User: The target is a GNAT superfamily N-acetyltransferase from Hyphomicrobiales.

Target sequence: MAYEISDLKTQPHFLDDAADRVWNTWWRQDGHELDFIKGLFQENLTAETTPVALIAHEGSAFLGTVSLIDSDMEARPQYTPWVAALWVDEQQRSHGIGGALLKAAAQQARDLNFSEVYLCAEADKHDYYAARGWLLIEENIDGLNIYRQSL

Starting nanobody, numbered sequentially along the chain: DVQLVESGGGLVQPGGSLRLSCAASGRTSNVRALGWFRQAPGKEREFIGAILLKSDSTYYALSEKGRFTISRDNSKNTLYLQMNSLRPEDTAVYYCAALGGGYDSRRKWSYWGQGTLVTVSS

Here is the predicted structure of the unmutated complex.
Amino acid sequence: MAYEISDLKTQPHFLDDAADRVWNTWWRQDGHELDFIKGLFQENLTAETTPVALIAHEGSAFLGTVSLIDSDMEARPQYTPWVAALWVDEQQRSHGIGGALLKAAAQQARDLNFSEVYLCAEADKHDYYAARGWLLIEENIDGLNIYRQSL
Amino acid sequence: DVQLVESGGGLVQPGGSLRLSCAASGRTSNVRALGWFRQAPGKEREFIGAILLKSDSTYYALSEKGRFTISRDNSKNTLYLQMNSLRPEDTAVYYCAALGGGYDSRRKWSYWGQGTLVTVSS
Repeated sequence: MAYEISDLKTQPHFLDDAADRVWNTWWRQDGHELDFIKGLFQENLTAETTPVALIAHEGSAFLGTVSLIDSDMEARPQYTPWVAALWVDEQQRSHGIGGALLKAAAQQARDLNFSEVYLCAEADKHDYYAARGWLLIEENIDGLNIYRQSL
Repeated sequence: DVQLVESGGGLVQPGGSLRLSCAASGRTSNVRALGWFRQAPGKEREFIGAILLKSDSTYYALSEKGRFTISRDNSKNTLYLQMNSLRPEDTAVYYCAALGGGYDSRRKWSYWGQGTLVTVSS
């Protein structure tokens, strides 16, 4: 499988695909319109730092996305930046794209001169993130575990 | 750390208009959007619309039929909901909310006001 991971800023034609997948997964059921999610993704096109959206793709085929954002846990405003909205096409999940997106997000945070990067996830995802080098640092904060990588 | 206070609710006759206000204060640097929701008695909370703070672009629920307009006073950090051609089914508690996180799961709308009651009745 020959895929690339690119910043949405350099591949803006993937904006609609990324927004559609994030919308269908987390926002559509709450009554929000796709255009609202597209509007949030458009901030990635002009930001000098965060937010950043990374796209896994093979040529023009969209395979997955992940975002690097300023905050994903209001109870912990001291932690920044965060990896969020990891989505991988179901037929591609056995090809390691999720792990590659996580790695690319951490590298992007390093390139932006952050010293640490965070994510939060449900406890049943612990083995997935621990296997990929994410250190559990807090449990059950607003019902989620918080993980960190040093950069 | 973000506080939202709604005002402007009240009793209005069908066909009338009302403007709601939401004052946002506190640590708003992480807020990406402000939005309006409502909850009618016995029903689930329903998204009305939102404004993105960087672009001032506004977005509305598909169920919105063009009677409501969202705007913001940048100098006062105040969100408005202008409601026109009001109907009895618009009777609800109206809530202001702030989007503090990203566009993924769980804690999308993280901060909520106490709500302001709008009653549409003849």

Expert: All structures and binding outcomes here are computer predictions, not measurements.

User: The first round swaps D104→S in the binder's CDR3. What happens?

Expert: It is predicted to be beneficial. The aspartate sits near the target's D72, a like charge. Serine hydrogen-bonds to D72 instead and keeps the bond to the target's A85 backbone, while binder Y103 and S105 also gain bonds to D72. Relief of charge repulsion probably helps. This design becomes the template, the running best on which further swaps are made.

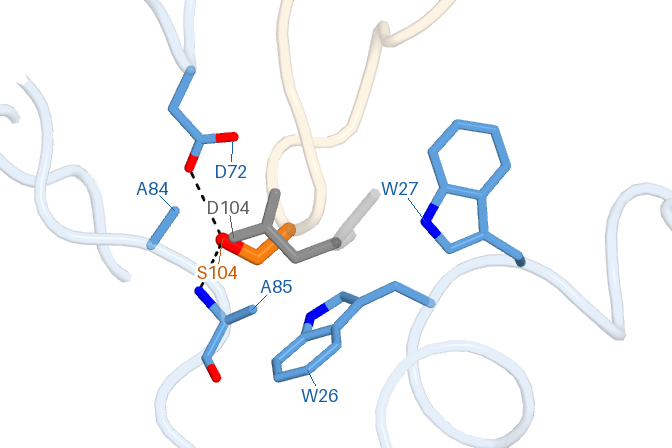
D104→S near target W26, D72 and A85, with the old side chain gray, the new one orange and target residues blue. Only one of the repeated predictions is pictured each time, with dashes for its possible hydrogen bonds; the text goes by what most predictions agree on, which may be fewer bonds.

User: What about R32→K in CDR1 with R106→P, R107→H and W109→Y in CDR3?

Expert: That set ranks lower, so the template stands. Proline gives up a salt bridge to target E122, tyrosine loses target F36, and lysine drops a hydrogen bond to the target's L40 backbone. Histidine makes fuller contact with target D142. This round cannot separate their effects.

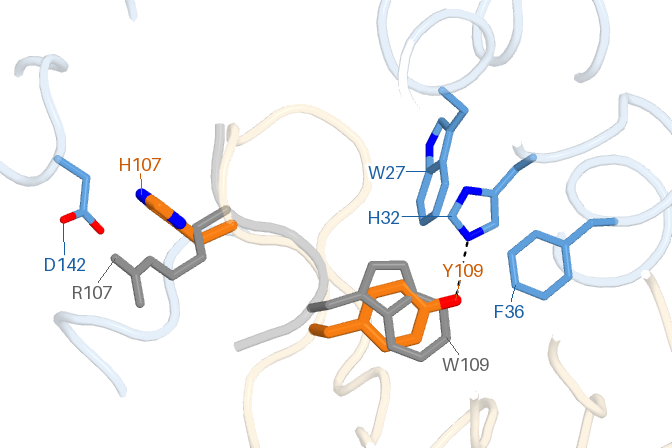
W109→Y and R107→H with target H32, F36 and D142.

User: And R32→K alone?

Expert: It is expected to reduce affinity. Lysine keeps the salt bridge to target E43 but not the bond to the target's L40 backbone. Arginine's branched tip may serve both partners better in this template.

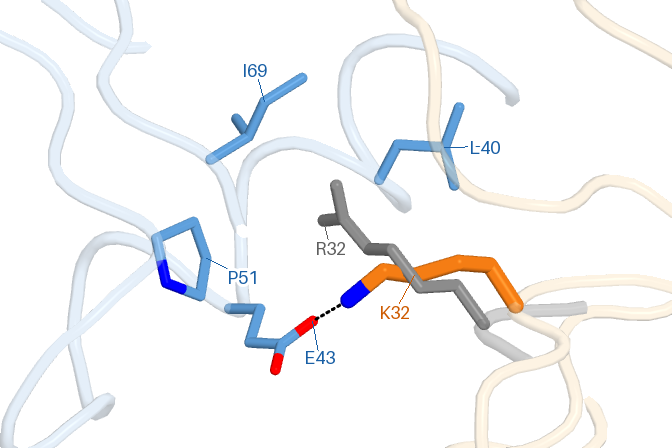
R32→K beside target L40 and E43.

User: How does R27→L fare with A33→V, both in CDR1, plus G100→D and Y111→A in CDR3?

Expert: The combination is predicted to be deleterious. Alanine removes the tyrosine's hydrogen bond and packing with target E74, and the new aspartate lies near that same acid, which may be unfavorable. Valine retains contact with target F36, while leucine loses only a glancing touch on target P77. No single cause is isolated.

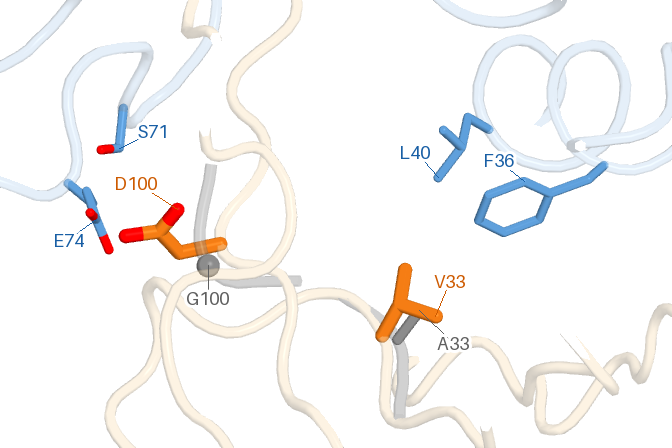
G100→D and A33→V with target F36, S71 and E74.

User: What does L99→Q do in CDR3?

Expert: It ranks far lower. Leucine rests against the target's W27 and L40, whereas glutamine keeps only W27. A polar amide probably suits this hydrophobic patch poorly, since it must shed water without gaining a hydrogen bond to the target.

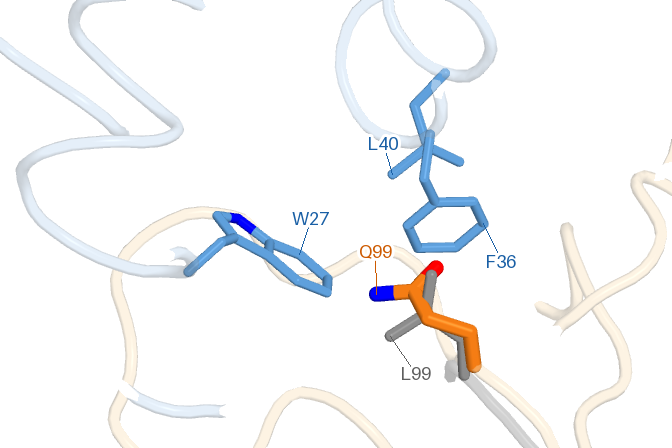
L99→Q among target W27, F36 and L40.

User: And Y103→V, in the same loop?

Expert: The prediction is that it is damaging. Tyrosine reaches target L40, F41, S67, I69 and A85. Valine holds the first two and adds target I37, but loses the rest. Its shorter reach plausibly costs this template some packing.

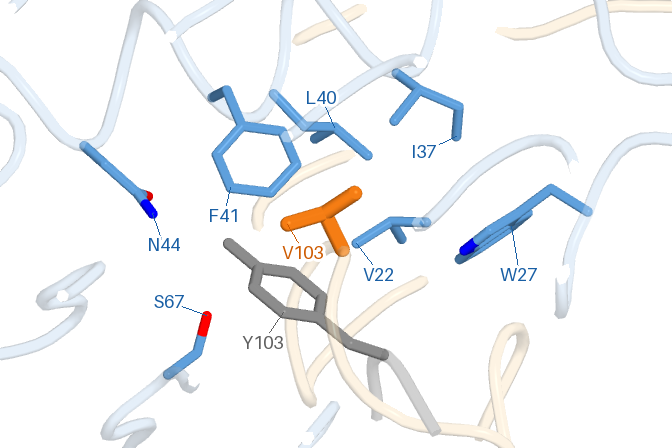
Y103→V with target I37, L40, F41 and S67.

User: What comes of K108→V, also in CDR3?

Expert: Affinity is expected to fall sharply. Lysine lies along the target's W26 and W27, hydrogen-bonds to the W26 backbone and forms a salt bridge with target D30. Valine keeps only the W27 contact. The site seems to use both lysine's long hydrocarbon stem and its charged tip.

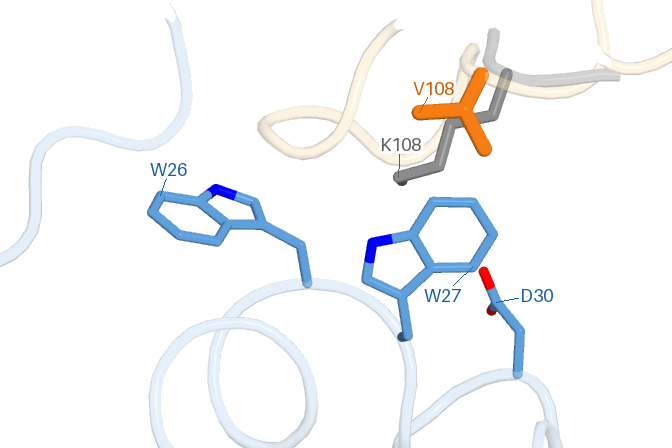
K108→V beside target W26, W27 and D30.

User: Suppose CDR3 takes G101→V, S104→I, R107→T and Y111→D together.

Expert: That is predicted to be strongly deleterious, and the binder shifts on the target. Isoleucine finds nonpolar contacts, including target V22 and I69, but loses serine's hydrogen bonds. Aspartate replaces a bond to target E74 with a nearby like charge. Valine meets target D70, and threonine meets E74. Lost bonds and repulsion may both contribute, though the shift obscures individual effects.

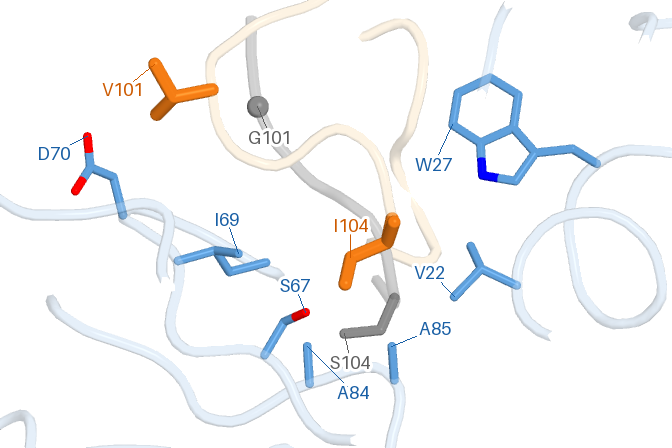
S104→I and G101→V near target V22, I69 and D70, with the old binder laid onto the new pose.

User: How about R32→K with S105→P, R106→S and R107→H in CDR3?

Expert: This set is expected to enhance affinity. Proline trades contacts with target D72 for packing against target W26 and A85. The new serine bonds to D72, replacing arginine's salt bridge to target E122, and histidine settles against target M73 and L144, where arginine only grazed target D142. Lysine still pairs with target E43. Because R32→K alone ranks lower, the gain probably comes from the CDR3 swaps as a group. All four join D104→S in the new template.

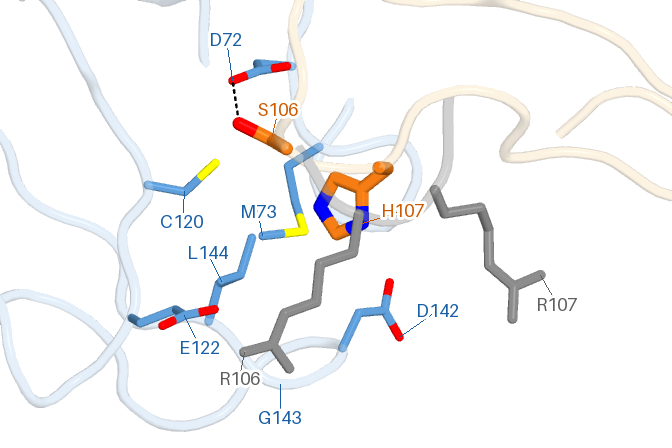
R106→S and R107→H with target D72, M73, E122 and L144.

User: Next is N30→Y in CDR1, A50→W in CDR2, and S110→N and Y111→H in CDR3. How does it compare?

Expert: It ranks far below the new template. Tryptophan keeps alanine's contact with target F36 and adds a hydrogen bond to target H32, but binder W109 loses F36 and binder K108 loses packing against target W26. The other swaps change few contacts. The bulky ring may crowd the interface, although it is not tested alone.

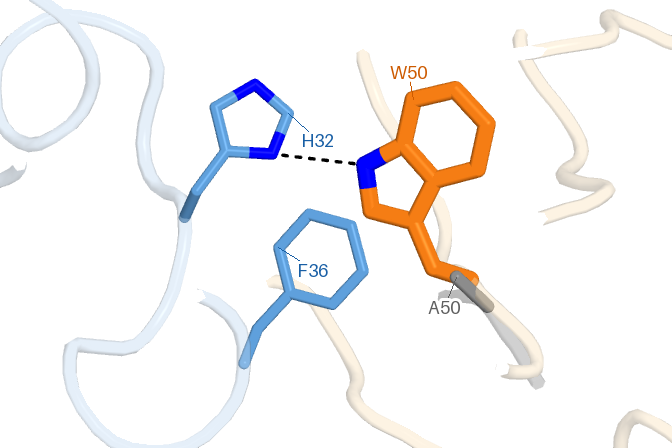
A50→W beside target H32 and F36.

User: What about G100→Q?

Expert: It is predicted to be neutral and is not carried forward. Glutamine leans on target S71, which glycine only brushes, while binder H107 loses contact with target L144. There appears to be room for a side chain here, with little to gain.

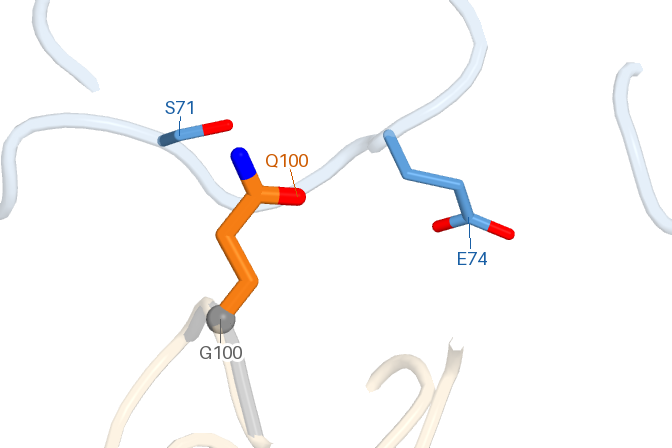
G100→Q near target S71 and E74.

User: And N30→R, Y103→V and H107→R, with S55→T in CDR2?

Expert: They rank about level with the template, which stays. Valine again loses much of tyrosine's reach, including hydrogen bonds to target N44 and S67. However, binder R30 bonds to the target's P77 backbone and binder R107 forms a salt bridge with target D142, possibly compensating. Neither residue at binder position 55 makes steady contact.

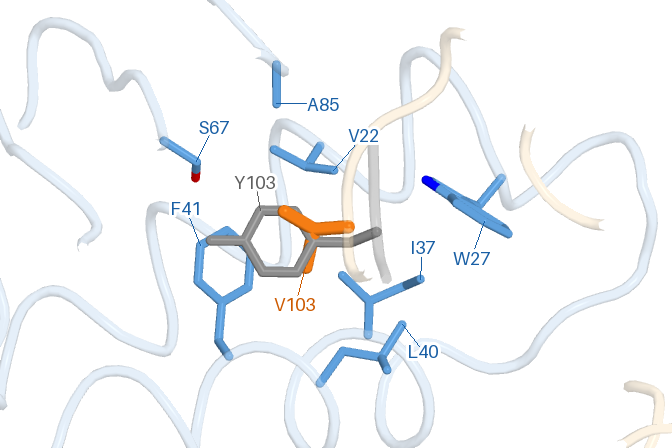
Y103→V among target W27, L40, F41 and S67.

User: What follows from Y59→N in CDR2 with G100→D, Y103→D and S104→R?

Expert: A large loss of affinity is predicted. Binder D103 hardly meets the largely hydrophobic pocket that tyrosine fills, and binder D100 has no steady partner. Asparagine loses target E33 but bonds to the target's F36 backbone. Arginine gains salt bridges to target D72 and E74, yet these do not rescue the set. The lost pocket contacts are a plausible but unproven cause.

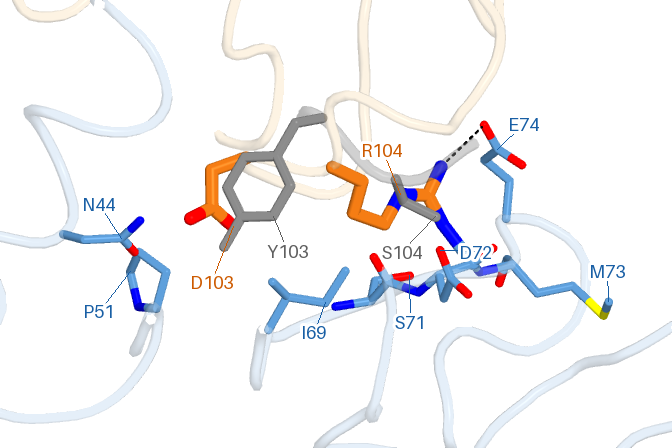
Y103→D and S104→R near target N44, D72 and E74, with the old binder laid onto the new pose.

User: How do A50→F, P105→Y, H107→M and K108→M fare?

Expert: Together they are predicted to be severely damaging. The binder cannot be placed reliably, so contacts cannot explain the result. Removing the charge of binder K108 and enlarging binder A50 both echo earlier unfavorable rounds, but that is only suggestive.

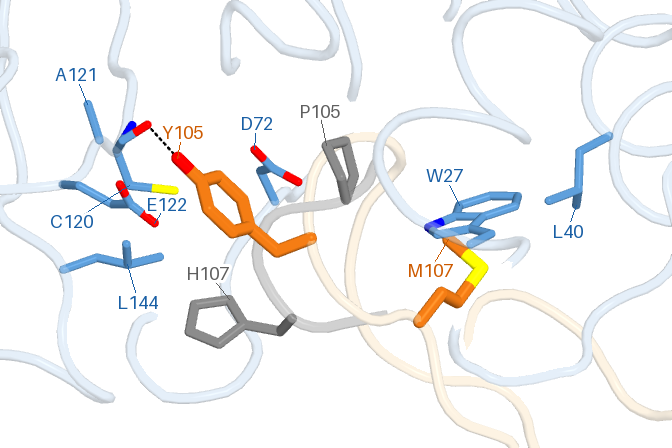
P105→Y and H107→M with target D72, E122 and L144.

User: What about N30→G, G100→R and Y103→V, with L52→I in CDR2?

Expert: The set is predicted to be tolerated, without displacing the template. Arginine adds a salt bridge to target E74, perhaps offsetting valine's smaller footprint. Glycine gives up only a faint contact with target S71, and isoleucine keeps leucine's partners.

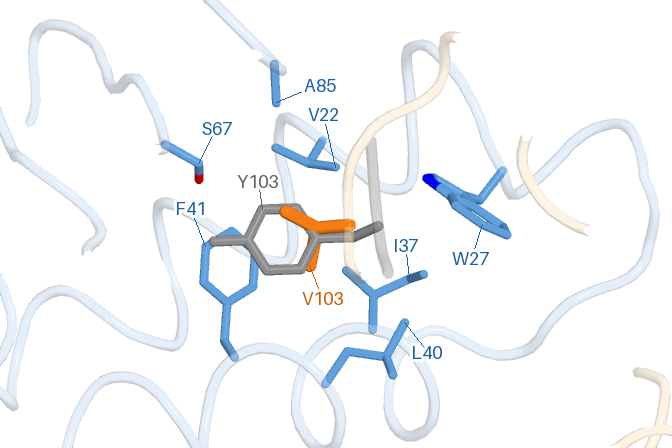
Y103→V with target V22, L40, F41 and A85.

User: And L52→I by itself?

Expert: Its rank is essentially unchanged, so leucine stays. Both isomers lie against F36, G39 and L40 on a target helix, which suggests that this surface accepts either hydrophobic shape.

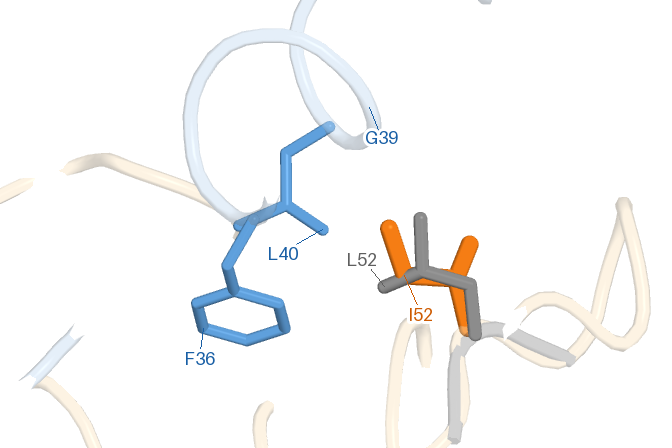
L52→I against target F36, G39 and L40.

User: Which design is best overall?

Expert: The template carrying R32→K, D104→S, S105→P, R106→S and R107→H. It ranks far higher than the start, and its interface is predicted with confidence.

Its sequence: DVQLVESGGGLVQPGGSLRLSCAASGRTSNVKALGWFRQAPGKEREFIGAILLKSDSTYYALSEKGRFTISRDNSKNTLYLQMNSLRPEDTAVYYCAALGGGYSPSHKWSYWGQGTLVTVSS

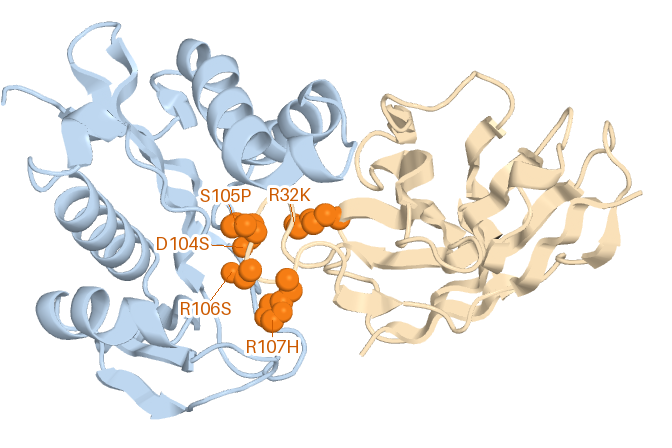
The whole final complex, with the target pale blue, the binder pale orange and side chains that differ from the start as orange spheres.

User: What does this target want from a binder?

Expert: The predictions favor an interface led by CDR3. Binder L99 supplies a hydrophobic side chain for target W27 and L40, and binder K108 a long, positive one for target W26, W27 and D30. Tyrosine at binder 103 fills the pocket around target L40, F41 and S67, although valine is tolerated in some combinations. Near target D72, a small, uncharged hydrogen-bonding residue is favored at binder 104, with P105, S106 and H107 supported as a group.

Outside that loop, binder A33, A50, L52 and Y59 cover target F36, with isoleucine equally acceptable at 52, while binder K32 and K54 pair with target E43.

The predictions disfavor glutamine at binder 99, a short uncharged residue at 108 and an acid at 104. Less certainly, because the evidence comes from combined swaps, they also argue against acids at binder 100, 103 and 111, and bulky rings at 50.